Target: cysteine rich repeat domain protein from Leptospira, possibly a single domain of it.

Target sequence: MKSFYFFTLIIPIYFAIDAAPKKEPPLGLCQKEIGTFCQDRNILNQLMECLKKDESRLSSSCKHQLGSLIEEFKTKMESCKDDRAKFCRWVVPGGGRIIKCLKDRETEISTFCKETLKELYKPLN

Starting nanobody (VHH), numbered sequentially along the chain: QVQLQESGGGLVQAGGSLRLSCAASGSTGTFPSMGWYRQAPGKQREFVAISYIVGTSYAGSVKGRFTISRDNAKNTVYLQMNSLEPEDTAVYYCNVARNFRSYWGQGTQVTVSA

Predicted starting complex, target first:
Amino acid sequence: MKSFYFFTLIIPIYFAIDAAPKKEPPLGLCQKEIGTFCQDRNILNQLMECLKKDESRLSSSCKHQLGSLIEEFKTKMESCKDDRAKFCRWVVPGGGRIIKCLKDRETEISTFCKETLKELYKPLN
Amino acid sequence: QVQLQESGGGLVQAGGSLRLSCAASGSTGTFPSMGWYRQAPGKQREFVAISYIVGTSYAGSVKGRFTISRDNAKNTVYLQMNSLEPEDTAVYYCNVARNFRSYWGQGTQVTVSA
């Protein structure tokens, strides 16, 4: 990964943009918290659940970055609304239980719901 | 691939105003969140403001002075900054969420002189 130069340089703008693609870990503003009490999590869903458990211990920046991903989760889970009603009706919300139920039924749920679950279970690099 | 372009930064005297813009490209549909963070030299990047699909949130230090808004048709988020103070001097970064990923702009400098 290329180093950023902009702290010491304003000049590169008129030659070429010197900014490299940023390699940012998911929840990059939560790295202290992840290292302190969520260090063995390597899947986005696991990290979100772990950090949410200890929300009072999060910095303001981490809390709002986590909040951003939680809002996306809520929105995208609407694509699973019918699948949830059909296959996971009896599952009590919370603790990732509904997500696990839907994942266990991956071959039976809608394409839109499968794509949402796929994003939640991507390994972090 | 999502790409972000910030604009609207600059030099302003204390008490002045600036309006930042961040246009997102390379994506369709509404972003679940769009927001602003800032980083002063030698400090950690800190939260400023965020716009969800419904609702907004602000850091305490900017509440009442800054207003975030968005235009979903243009995939653009704005930060109106009023009553600027020297302590608001920083590089301001646009951040958007999409597909459970976080994307950052390159930053725009805001400098508030006494």

Every structure and binding outcome here was predicted by computation, not measured.

## Step 1: N99S

For this binder, N99S was predicted to be binding-neutral. In CDR3, N99 hydrogen-bonded to target K76 and made a backbone hydrogen bond with target E72. Serine kept the backbone bond but lost the one to K76, while binder Y52 picked up target G67. The K76 bond seemed dispensable, and the starting design remained the reference.

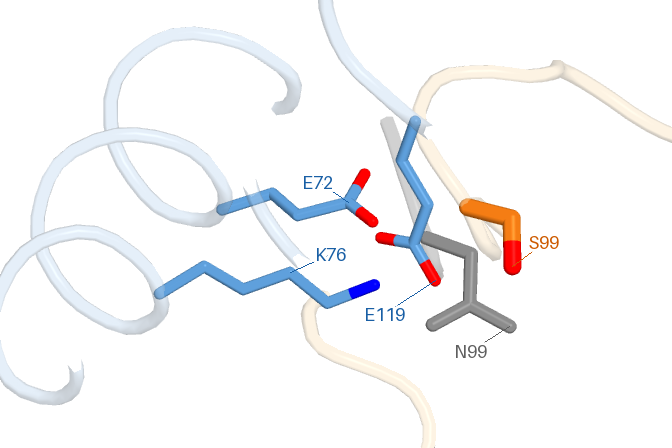
N99S beside target E72, K76 and E119, with the old side chain in gray, the new one in orange and target residues in blue. The close-ups each come from a single predicted structure, whose polar contacts are dashed; a bond that most other predictions lack is treated as absent in the text.

## Step 2: Y52F/F100Y

Checked Y52F/F100Y in silico; it looked like a major downgrade and was dropped. In the reference, CDR2 residue Y52 lay against target E71, and CDR3 residue F100 nestled among target L44, E72, F73, K76, T116, E119 and L120. The variant could not be placed reliably on the target. An added hydroxyl may have suited that partly hydrophobic pocket poorly, but neither change was tested alone.

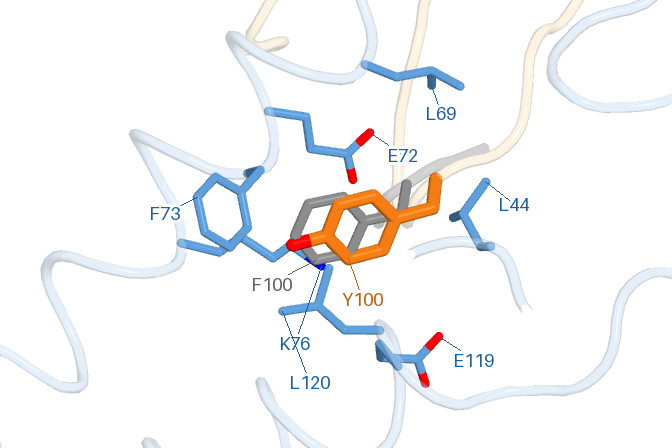
F100Y among target L44, L69, E72, F73, K76, E119 and L120.

## Step 3: R98F

When the binder took on R98F, its predicted engagement with the target was enhanced. This CDR3 position only grazed target E72, as either arginine or phenylalanine, so its own contacts did not explain the gain. Elsewhere, CDR1 residue P32 gained packing against target E71, perhaps because the loops settled differently. This variant became the reference.

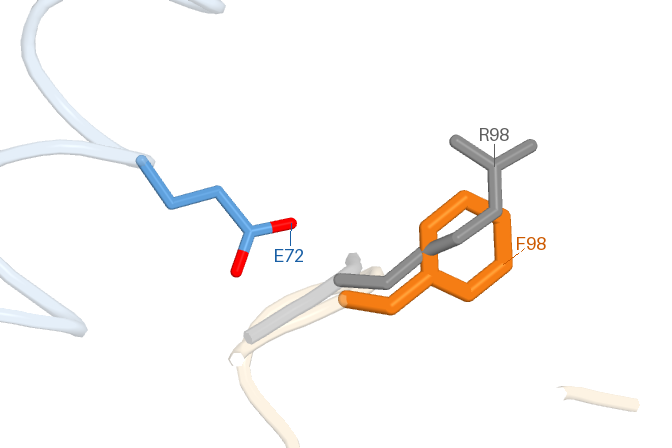
R98F next to target E72.

## Step 4: F100D

Under F100D, predicted affinity went down sharply. The binder gave up the ring that had sat among target L44, F73, L120 and their neighbors, and no credible bound arrangement emerged. Aspartate is short and costly to strip of water, and here it would probably also have been repelled by target E72 and E119. F100 was kept.

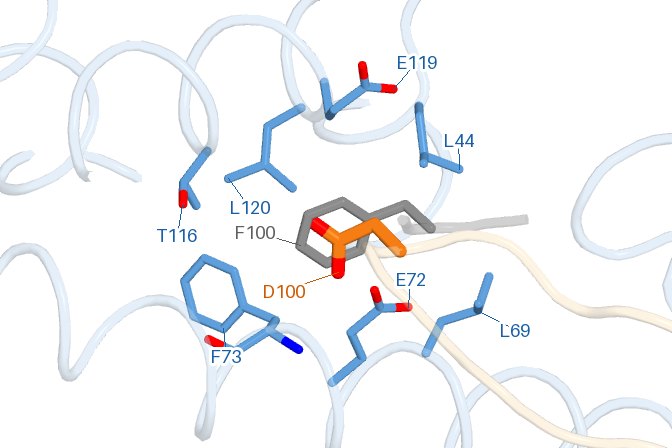
F100D, with the variant laid onto the earlier design's pose, among target L44, L69, E72, F73, T116, E119 and L120.

## Step 5: S57Y

The predicted effect of S57Y was that binding got neither stronger nor weaker. The CDR2 serine had hydrogen-bonded to target H64; tyrosine rested against that histidine instead, and binder Y52 gained contact with target G67. Packing apparently made up for the lost polar bond, and the reference did not change.

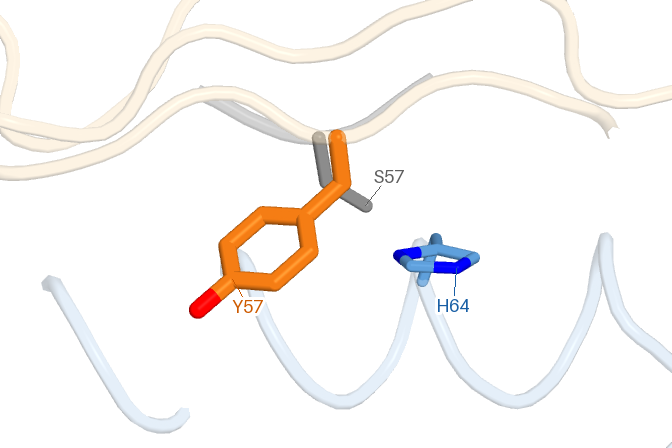
S57Y next to target H64.

## Step 6: I50E/F98I

For this binder, I50E/F98I was predicted to hinder binding severely. CDR2 residue I50 had only brushed target H64 and S68, as F98 had target E72, yet the variant had no trustworthy placement. A charge in a sheltered spot or the loss of a ring supporting CDR3 could have been responsible, but the effects could not be separated. Both changes were discarded.

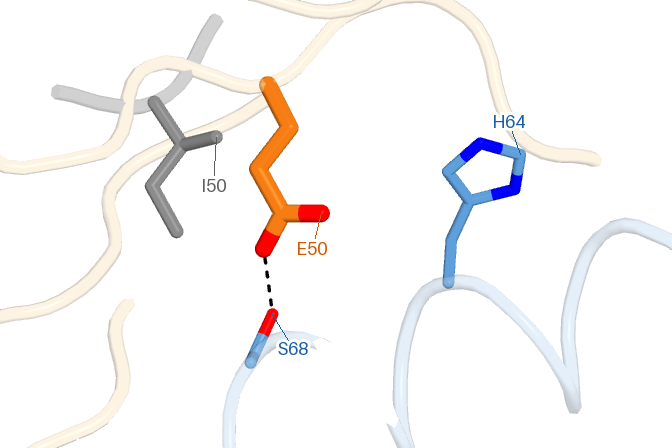
I50E near target H64 and S68.

## Step 7: I50L/I53Y

Checked I50L/I53Y in silico; it looked like a wash. Both CDR2 isoleucines had made only glancing contact, I50 with target H64 and S68, and I53 with target E71 and T75. The new leucine packed against H64 and the tyrosine against T75. This closer contact brought no evident net benefit, so the reference stood.

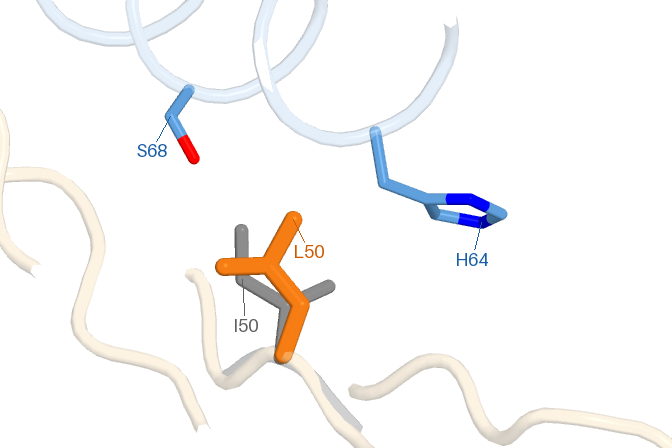
I50L near target H64 and S68.

## Step 8: Y52T

With Y52T in the binder, its modelled engagement with the target was impaired. Threonine still touched target E71, as tyrosine had, but binder P32 lost its contact with that glutamate. The short, branched side chain may have filled the space against the target helix less well. Y52 stayed in the reference.

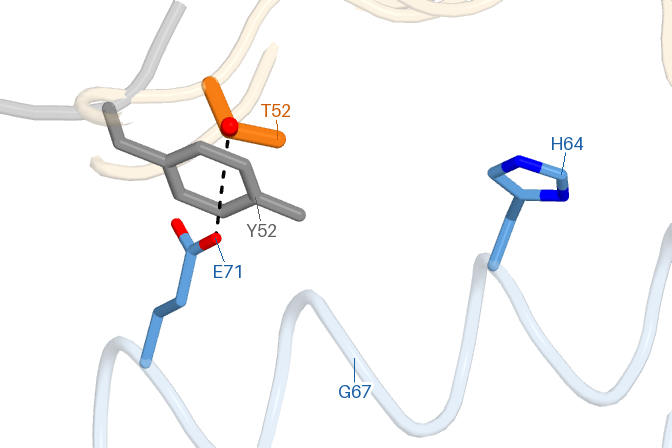
Y52T with target H64, G67 and E71.

## Step 9: S33G

Under S33G, computed affinity held steady. CDR1 residue S33 had both packed against and hydrogen-bonded to target S68, which glycine hardly reached. Binder Y52 meanwhile gained contact with target G67 and S68, possibly compensating for the missing serine. The change was not carried forward.

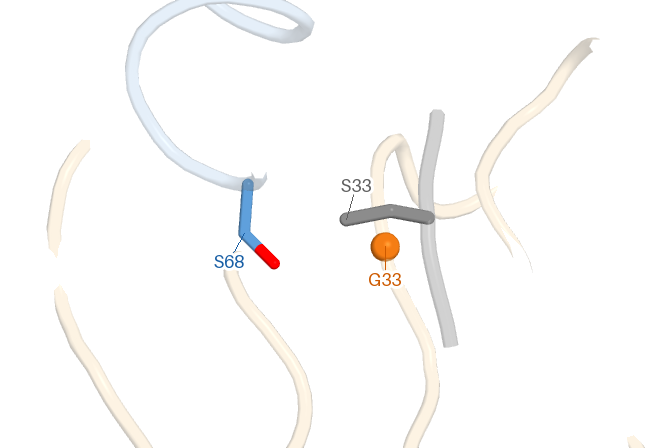
S33G next to target S68.

## Step 10: I50Y

The predicted effect of I50Y was that binding got weaker. Tyrosine pressed against target S68, which isoleucine had only skimmed, and binder Y52 reached S68 too. However, binder S33 lost its hydrogen bond and packing there, and binder P32 came away from target E71. The larger side chain seemed to win its contact at its neighbors' expense, and I50 was retained.

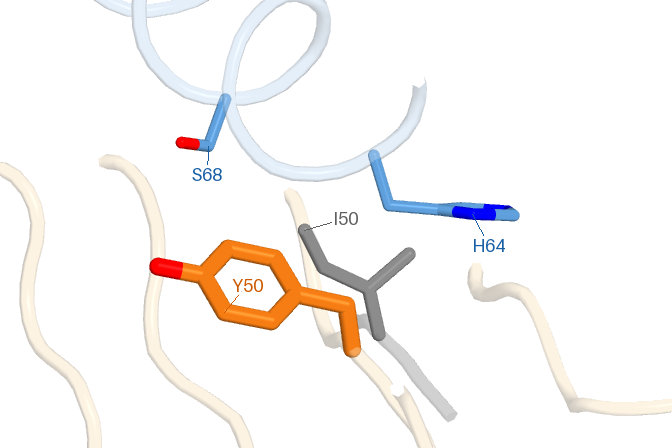
I50Y near target H64 and S68.

## Step 11: Y52S

For this binder, Y52S was predicted to hinder binding. Serine exchanged tyrosine's contact with target E71 for packing and a hydrogen bond at target H64, and binder F100 gained target L69. Against that, binder P32 and S33 lost their packing on target E71 and S68, respectively, and framework Y37 lost a hydrogen bond to the backbone of target Q65. As with threonine, a small residue seemed insufficient here. The reference was unchanged.

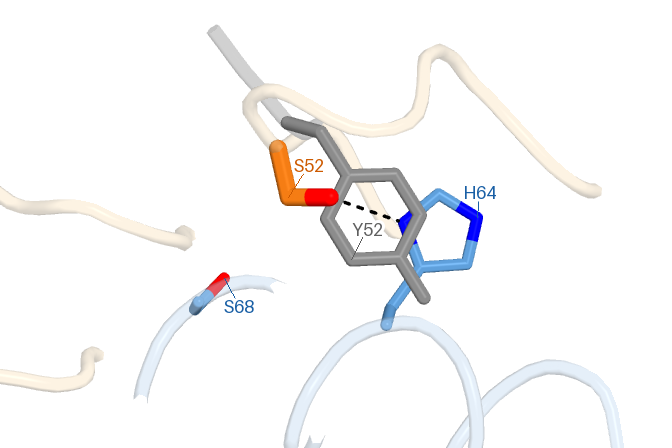
Y52S, with the old binder laid onto the new pose, beside target H64 and S68.

## Step 12: N95K

Checked N95K in silico; it looked like a steep downgrade. N95, at the base of CDR3, had no consistent contact with the target, and the lysine variant gave no dependable complex, so contacts offered no explanation. A long, charged side chain may have disturbed the footing of the loop. N95 was kept.

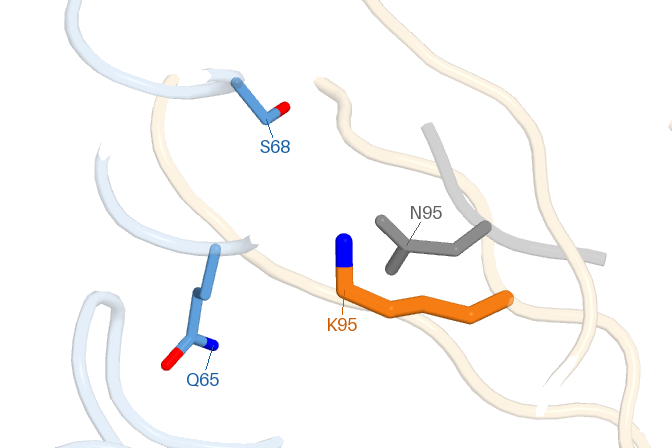
N95K with target Q65 and S68.

## Step 13: S102N

When the binder took on S102N, its predicted engagement was preserved. CDR3 residue S102 had hydrogen-bonded to target Q65, whereas asparagine simply lay against it. Binder R101 also came near target K23, another positive charge. The serine's hydrogen bond did not appear essential, but the change offered no advantage and was left out.

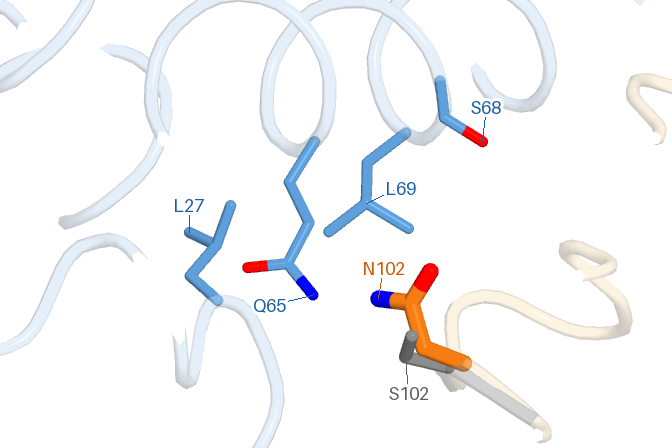
S102N among target L27, Q65, S68 and L69.

## Step 14: S33M

Under S33M, modelled affinity went down. Methionine kept the packing against target S68 but not the hydrogen bond. Binder P32 also lost target E71, and binder S57 lost its bond to target H64. Since glycine had been tolerated, added bulk was a likelier cause than the missing hydroxyl. The reference kept S33.

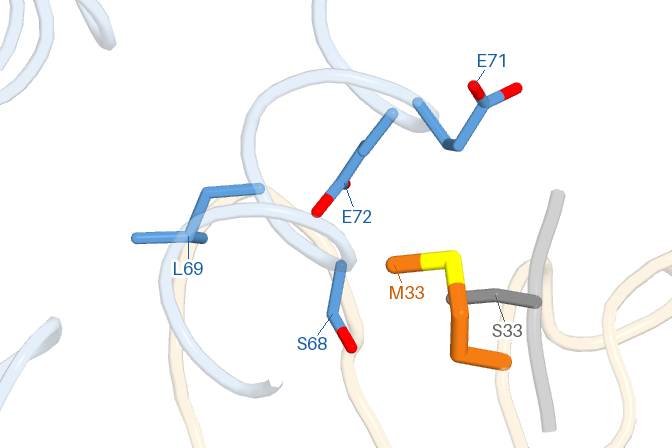
S33M with target S68, L69, E71 and E72.

## Step 15: Y52R/S102F

The predicted effect of Y52R/S102F was that binding got stronger, and the variant became the reference. R52 kept tyrosine's contact with target E71, added packing along G67 and S68, and hydrogen-bonded to S68 and the backbone of H64. F102 replaced serine's bond to target Q65 with packing across Q65, S68 and L69.

Binder V54 gained contact with target E71, while the binder lost its P32 packing on E71, its S33 packing on S68 and its Y37 bond to the Q65 backbone. A long hydrogen-bond donor and a broad nonpolar ring both plausibly suited this helix face, but neither could be credited alone.

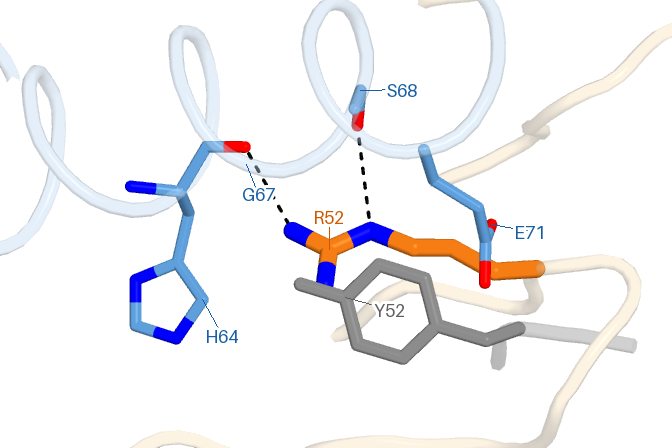
Y52R with target H64, G67, S68 and E71.

## Step 16: R101Q/F102I

For this binder, R101Q/F102I was predicted to hinder binding. In CDR3, R101 had rested on target P26, near the like charge of target K122; glutamine lay against target K23 instead. I102 kept target Q65 and L69 and formed a backbone-to-backbone hydrogen bond with E24, but lost S68.

Binder W104 and Q106 gained contacts with target K22 and A19, respectively, while binder R52 let go of S68 and binder V54 of E71. Contacts near the target's N-terminal end seemed a poor exchange for those on the helix, though the responsible change was not isolated. Neither was adopted.

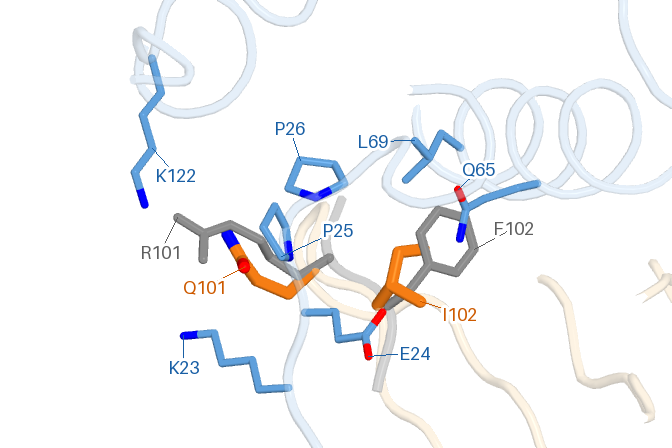
R101Q/F102I among target K23, E24, P25, P26, Q65, L69 and K122.

## Step 17: S33R/I50F

Checked S33R/I50F in silico; it looked like a downgrade. In place of serine's hydrogen bond to target S68, R33 packed there, bonded to the H64 backbone and formed a salt bridge with E71. F50 leaned on target H64, where isoleucine had merely grazed S68. Binder R52 and R101 gained salt bridges to target E71 and E119, respectively, and binder F102 reached target L29.

However, R52 lost its H64 backbone bond and G67 packing, and binder P32 lost target E72. The two larger side chains may have crowded R52 out of a better arrangement, despite the new charge pairs. The reference stood.

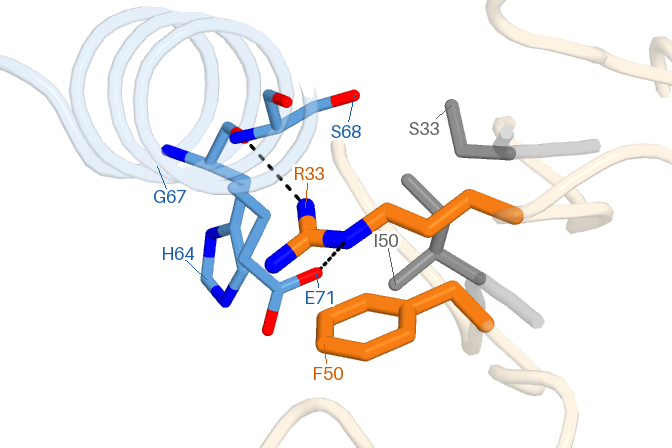
S33R/I50F with target H64, G67, S68 and E71.

## Step 18: A97N

Once the binder took on A97N, its predicted engagement was enhanced. The CDR3 alanine had made no lasting contact with the target. Asparagine packed against target S68 and hydrogen-bonded to its backbone and to target E72. Binder R52 lost packing on S68 and binder N99 on target E119, but an amide long enough to reach polar partners apparently outweighed those losses. This variant became the reference.

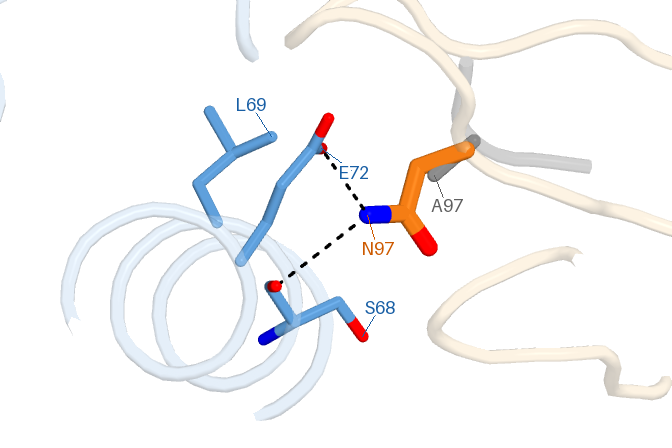
A97N with target S68, L69 and E72.

## The resulting design

The best design carried Y52R/A97N/R98F/S102F. It was predicted to bind far better than the starting nanobody, with moderate confidence in the modelled interface.

Final sequence: QVQLQESGGGLVQAGGSLRLSCAASGSTGTFPSMGWYRQAPGKQREFVAISRIVGTSYAGSVKGRFTISRDNAKNTVYLQMNSLEPEDTAVYYCNVNFNFRFYWGQGTQVTVSA

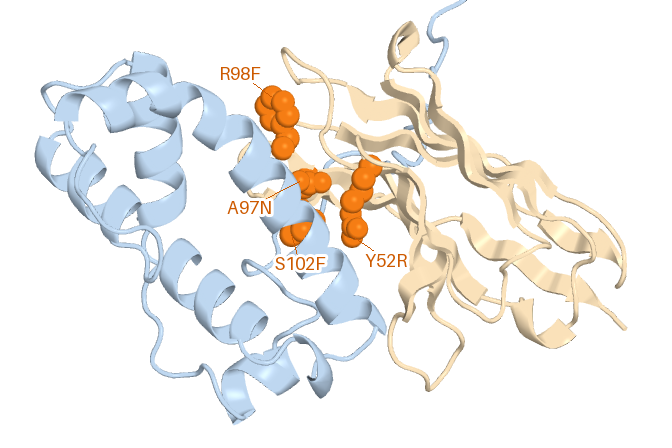
The whole final complex, with the target in pale blue, the binder in pale orange and the side chains that differ from the start as orange spheres.

## What this target wants from a binder

The predictions favored a binder lying along the target helix from S61 to K76, with a phenylalanine at binder position 100 in the pocket lined by target L44, F73 and L120. Along the helix they favored N97, bonding to target S68 and E72, and the jointly introduced pair of a long donor, R52, and an aromatic ring, F102. Phenylalanine also beat arginine at binder position 98, probably indirectly. Framework residues Y37, R45, F47 and W104 covered target E24, L29, S61 and H64, but were never varied.

The predictions disfavored aspartate at binder position 100, lysine at 95, short side chains at 52, and bulk at 33 or 50, where glycine and a paired leucine change, respectively, were tolerated. F100Y and I50E remained suspect, each having been tried only within a pair that fared very badly. The side-chain hydrogen bonds at binder positions 33, 57, 99 and 102 could each be given up at little predicted cost. Extra contacts, even salt bridges, did not ensure a gain: the predictions favored keeping F100 in its pocket and reaching the helix around target S68 without crowding it.